Minibinder variants against a carrier domain-containing protein

The binder covers a largely hydrophobic surface of its target, a carrier domain-containing protein, where short helices are edged by loops bearing acidic side chains. The 94-residue minibinder meets this surface with two helices and nearby loops.

Target sequence: MDEVLEQVAKMITEVVGPDFLLGVEITRDTTFSDDLGLESIEFVALADKLNAHYGVDLVAFLADMDIDEIMAMSVGRLVDHITARV

Starting binder: SLRDRLKIKFEFKYGDGFKLIMKIGPESEKADGIYIFDMYSESDLAKLLRKIKEIVEEDKKEIKEYVIKLNVRSKEDAEAFAKFIKSFIELLLQ

Co-folded model of the target and the binder:
Amino acid sequence: MDEVLEQVAKMITEVVGPDFLLGVEITRDTTFSDDLGLESIEFVALADKLNAHYGVDLVAFLADMDIDEIMAMSVGRLVDHITARV
Amino acid sequence: SLRDRLKIKFEFKYGDGFKLIMKIGPESEKADGIYIFDMYSESDLAKLLRKIKEIVEEDKKEIKEYVIKLNVRSKEDAEAFAKFIKSFIELLLQ
Repeated sequence: MDEVLEQVAKMITEVVGPDFLLGVEITRDTTFSDDLGLESIEFVALADKLNAHYGVDLVAFLADMDIDEIMAMSVGRLVDHITARV
Repeated sequence: SLRDRLKIKFEFKYGDGFKLIMKIGPESEKADGIYIFDMYSESDLAKLLRKIKEIVEEDKKEIKEYVIKLNVRSKEDAEAFAKFIKSFIELLLQ
């Protein structure tokens, strides 16, 4: 059981609303763009919640990523970033 | 510091929709580049961040001011984007 993955999934649910995720399982391989269709403002909101909860600077994470990596980002990639800094 | 040379101003403009207007560079009457982004999908955000990174990292003496216009859904969204983008630019300028 990955506690960071569970917390990130909870925060995604809080940002998009539980009705949006009916029939959707969030796993490490779930992508923000293709699988979740996350809106830009929803990603910003998620980043704020994760910064507040874990004290990690997700803006710094994005600043070091190539655009292709950002566009293809999976939940697992974000989880790994957080795990490495806690 | 490159920060002292890159001035960032935000302006909210409302009409048939909401716009966040971000001016980067010295004030002038004529912008050297004007870019328009819809801010709906995560890929829109990635494209915006790419453009901002290009602007901050490019040191061309001929191009001084950029205007980036963001189509957003509300004033609250515009404020959240402005905060996020300011943080992003500050990290690029370190």

Every structure and every effect on binding described here comes from computational prediction, not measurement. Each variant is built on and compared with the template, the best design up to that point.

E42F with L91E is predicted to boost binding greatly and becomes the template. In the binder's first helix, Glu42 touches target Phe43 and shares a backbone hydrogen bond with target Leu38. Phe42 keeps both and also nestles against target Phe32, Ser33, Leu38 and Ile70. In the second helix, Glu91 retains the leucine's contacts with target Val59 and Ala60 but sits near the like-charged target Asp57. Burial of the ring is the likelier source of the gain, though the mutations are not separated here.

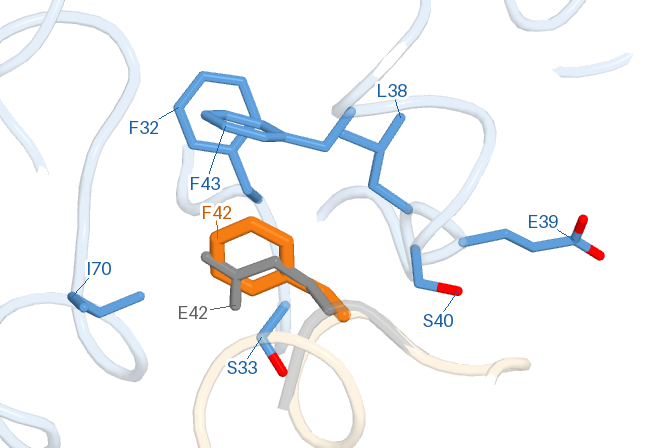
E42F beside target Phe32, Ser33, Leu38, Phe43 and Ile70, with the old side chain gray, the new one orange and target residues blue. Only one of the repeated predictions is pictured each time, with dashes for its possible hydrogen bonds; the description keeps to bonds found in a majority of the models.

F18P is predicted to be beneficial and is carried forward. Neither residue at this loop position makes lasting contact with the target, so the interface does not explain the gain. Proline may stiffen the loop.

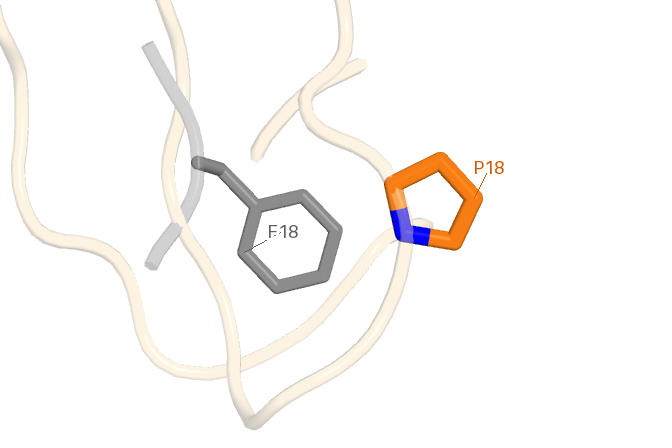
F18P, with the old binder laid onto the new pose and no target residue close enough to draw.

R73P is predicted to be highly damaging. From a binder loop, Arg73 forms a salt bridge with target Glu39, whereas proline holds no contact. Losing the charge pair is the probable cause, although proline could also distort the loop.

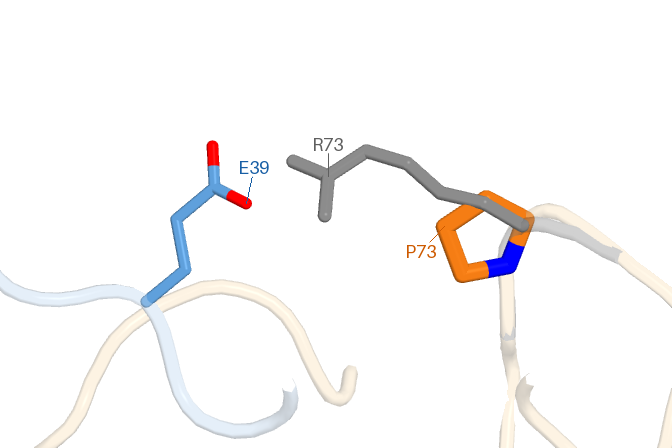
R73P beside target Glu39.

I21F makes the design less likely to bind, by the model. This position in the second strand lies away from the target with either side chain, so the cause may be crowding within the binder's own fold.

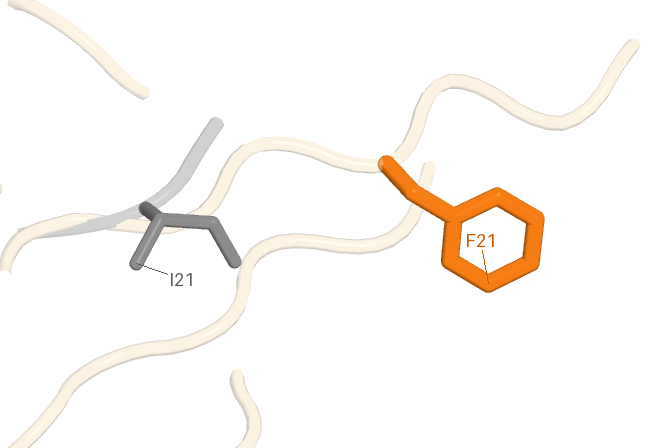
I21F, with the old binder laid onto the new pose and no target residue in range.

Together, A46L, R73H and F84L are predicted to diminish binding sharply. His73 drops the salt bridge to target Glu39. In the second helix, Phe84 spans target Val44, Val59 and Leu62, but Leu84 reaches only Val59. In the first, Leu46 adds target Met71 to the alanine's contact with Ile70, while binder Phe42 loses Ile70. Any of these changes could contribute.

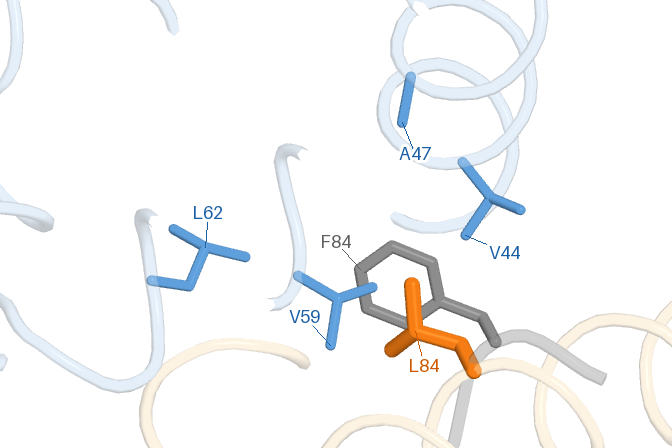
F84L facing target Val44, Ala47, Val59 and Leu62.

The pair S41D and F81K is predicted to be deleterious. Loop position 41 only grazes the target before and after. Phe81, in the second helix, lies over target Ser40, Ile41 and Val44; lysine hydrogen-bonds to Ser40 but gives up Val44. A charged group probably suits this partly hydrophobic spot less well than a ring.

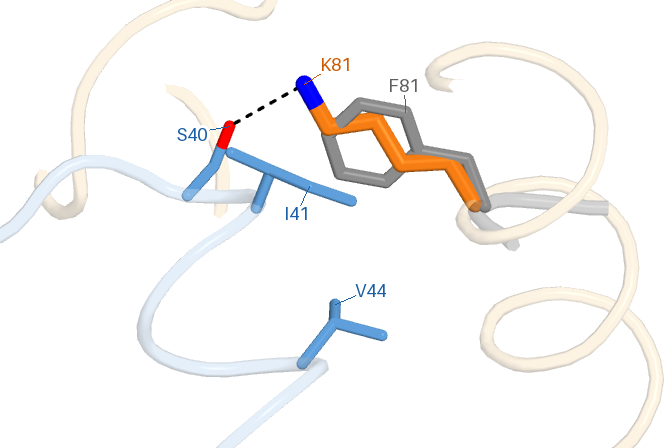
F81K against target Ser40, Ile41 and Val44.

A variant with F42Y, S43G and F88D is predicted to diminish binding. Tyr42 keeps the ring contacts and adds a hydrogen bond to the backbone of target Ile70. Gly43, like the serine, merely brushes target Met71, though it may loosen the helix. Phe88 in the second helix covers target Val59, Leu62 and Ala63, and Asp88 keeps only Val59, plausibly a poor exchange on a nonpolar patch.

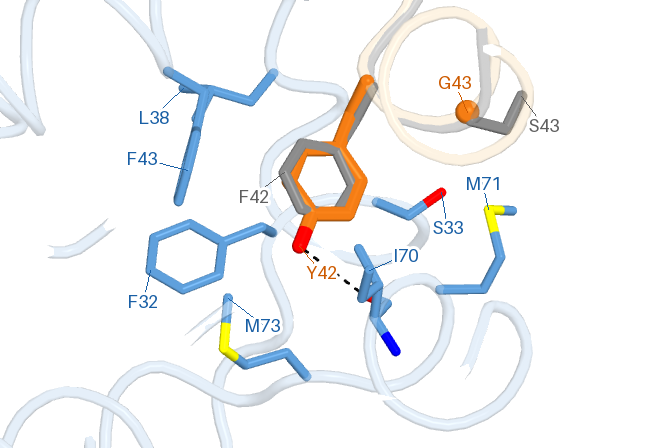
F42Y and S43G near target Phe32, Leu38, Phe43, Ile70 and Met71.

Combining A46I, A80I and F88R is predicted to be severely damaging. Ile46 extends to target Ile67, Ile80 settles against target Ile41, and Arg88 forms a salt bridge with target Asp57. However, the arginine abandons target Leu62 and Ala63, which also lose their contacts with binder Leu49 and Lys53, respectively. The additions apparently cannot make up for uncovering that stretch.

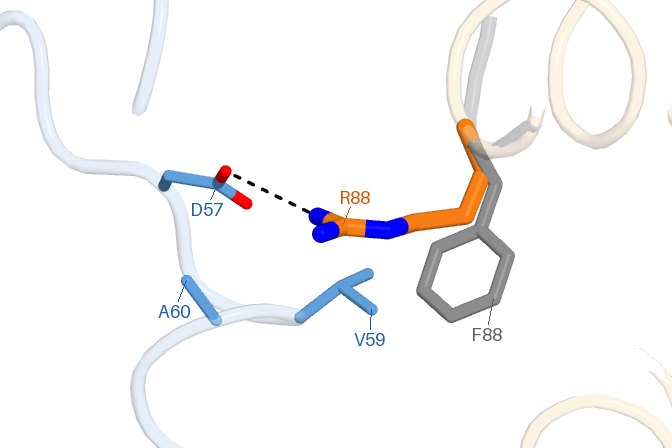
F88R near target Asp57, Val59 and Ala60, with the old binder laid onto the new pose.

With D77A, F88W and E91D, the design is far less likely to bind, by the model. Ala77 still touches target Ile41, and Trp88 meets the same residues as the phenylalanine. Asp91 trades contact with target Val59 for a hydrogen bond to the backbone of Ala60, staying near Asp57, and binder Leu45 loses target Phe43. These modest shifts do not clearly explain so large a drop.

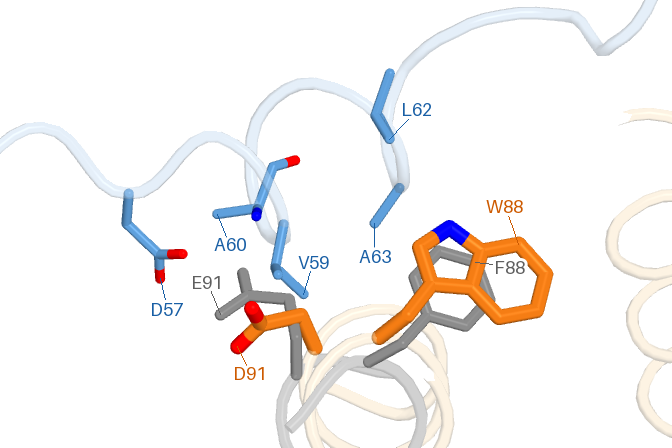
E91D and F88W beside target Asp57, Val59, Ala60, Leu62 and Ala63.

K47Y is predicted to be deleterious. Lysine and tyrosine at this first-helix position both rest against target Ile67 and Met71, and nothing is lost elsewhere, so the contacts leave the result unexplained.

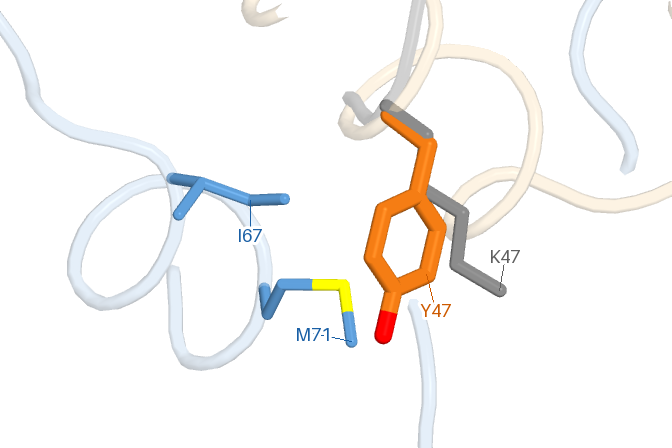
K47Y next to target Ile67 and Met71.

The combination of A46V, F81I and F88I is predicted to be damaging. Val46 gains target Met71, but Ile81 scarcely reaches target Ser40, Ile41 and Val44, and Ile88 loses target Ala63. Binder Leu45 and Leu49 also shed contacts. Hydrophobicity alone seems insufficient, perhaps because isoleucine lacks the reach of a ring.

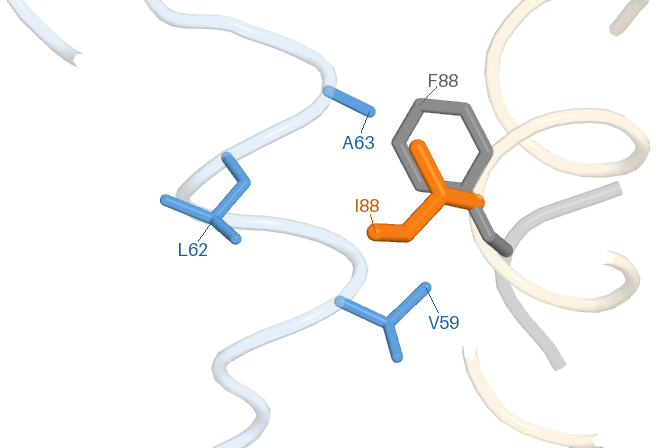
F88I facing target Val59, Leu62 and Ala63.

S41H, R50V and D59A are together predicted to be advantageous, and all three join the template. Where Ser41 only skims the surface, His41 makes a backbone hydrogen bond to target Ser40. Binder Leu45 gains such a bond too, while binder Met39 and Tyr40 lose theirs, though Tyr40 keeps its separate link to the serine's backbone. Val50 preserves the arginine's contact with target Ile67, and binder position 59 stays outside the interface. The rearranged bonding may help, but no single mutation can be credited.

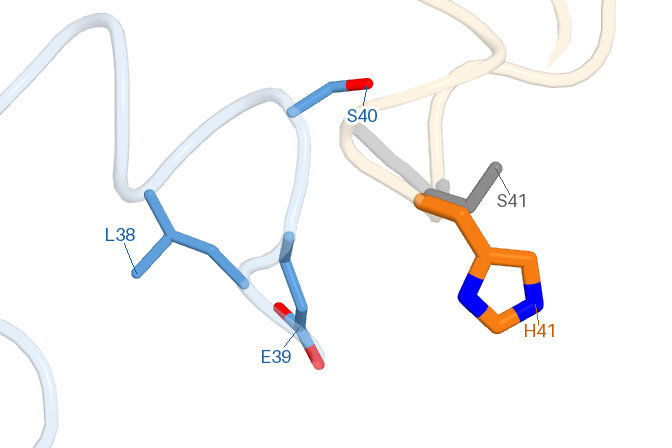
S41H beside target Leu38, Glu39 and Ser40.

A46E with F84Y is predicted to be strongly deleterious. Glu46 puts a charge against target Ile70 and Met71, in place of the alanine's methyl group. Tyr84 keeps target Val44 and Val59 but loses Leu62. Binder His41 and Leu45 lose their bonds to target Ser40, and binder Phe42 parts from target Ile70. Both mutations bring polar groups onto nonpolar surface, a likely cost.

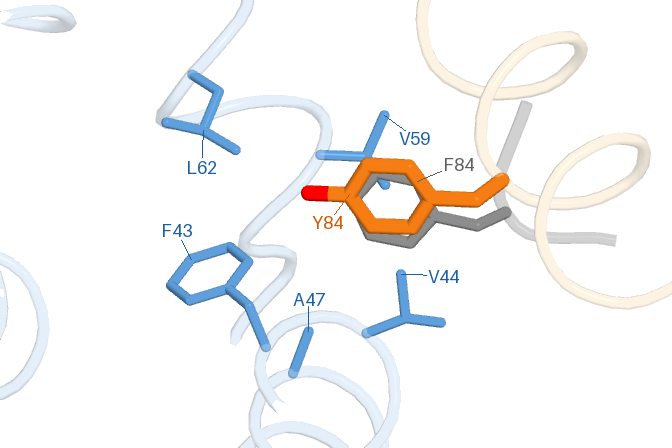
F84Y among target Phe43, Val44, Ala47, Val59 and Leu62.

F42R is predicted to diminish binding greatly. Arginine lies along target Ser33, Gly37 and Leu38, hydrogen-bonding to the backbone of Ser33. It forfeits the ring's contacts with target Phe32, Phe43 and Ile70 and the backbone bond to Leu38, suggesting that this pocket accommodates a charge poorly.

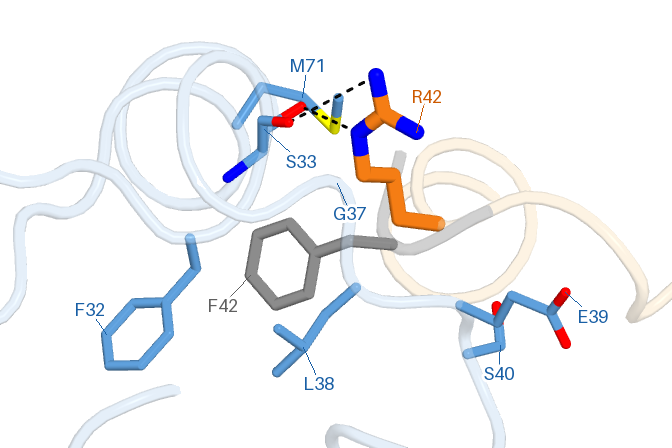
F42R near target Phe32, Ser33, Gly37 and Leu38.

F42D is predicted to be very damaging as well. The short aspartate touches and hydrogen-bonds to target Ser33 alone. Since either charge fares badly, the loss of hydrophobic packing is the likely common cause.

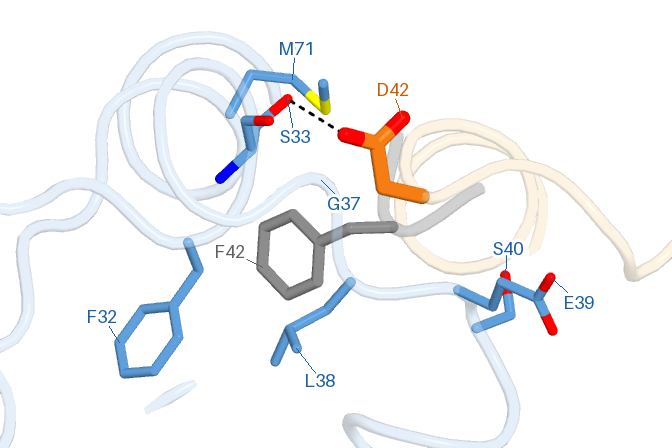
F42D near target Phe32, Ser33, Gly37 and Leu38.

H41S with S87K is predicted to be neutral, and the template stays unchanged. With Ser41 restored, the hydrogen bonds around target Ser40 revert to their earlier pattern. Ser87 in the second helix just brushes target Val59, whereas Lys87 forms a salt bridge with target Asp57. The two effects may cancel, or both may be small.

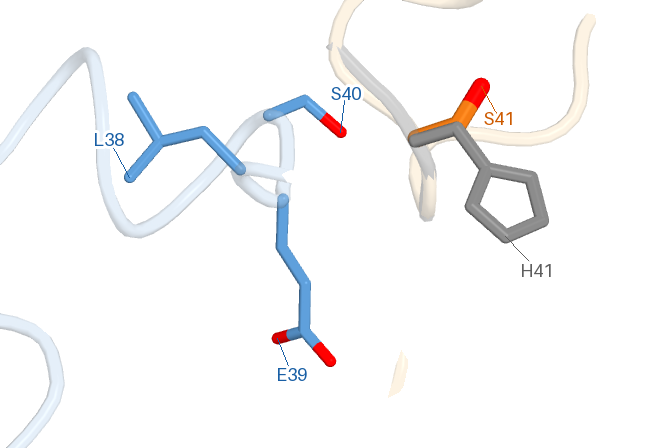
H41S beside target Leu38, Glu39 and Ser40.

The best design overall carries F18P, S41H, E42F, R50V, D59A and L91E. By the model, it is far more likely to bind than the starting binder, and its interface is predicted with confidence.

Final binder: SLRDRLKIKFEFKYGDGPKLIMKIGPESEKADGIYIFDMYHFSDLAKLLVKIKEIVEEAKKEIKEYVIKLNVRSKEDAEAFAKFIKSFIEELLQ

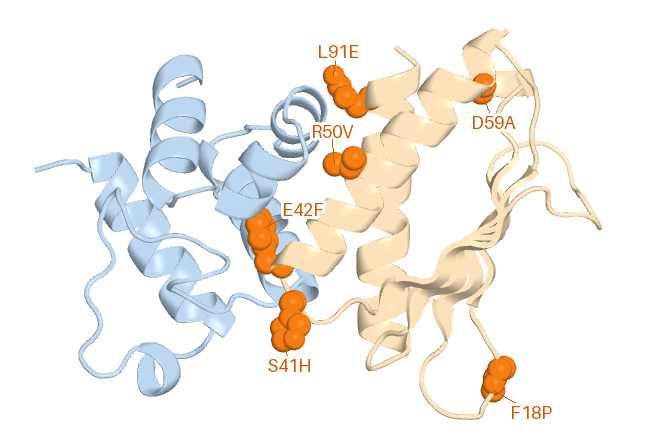
The final complex, with the target pale blue, the binder pale orange and side chains that differ from the start as orange spheres.

The predictions favor phenylalanine at binder position 42, filling the pocket of target Phe32, Leu38, Phe43 and Ile70, and arginine at 73, paired with target Glu39. Single mutations support both. Combined variants also point to phenylalanines at binder positions 81, 84 and 88, covering target Ile41, Val44, Val59, Leu62 and Ala63, and to a small alanine at 46, although none is tested alone. Backbone hydrogen bonds from binder positions 40, 41, 42 and 45 to target Leu38 and Ser40 accompany this packing, and away from the interface the binder does better with Pro18 and Ile21 than with phenylalanines. The predictions argue against placing charges on the hydrophobic patches, shrinking the aromatic side chains, or trading nonpolar coverage for an extra hydrogen bond or salt bridge.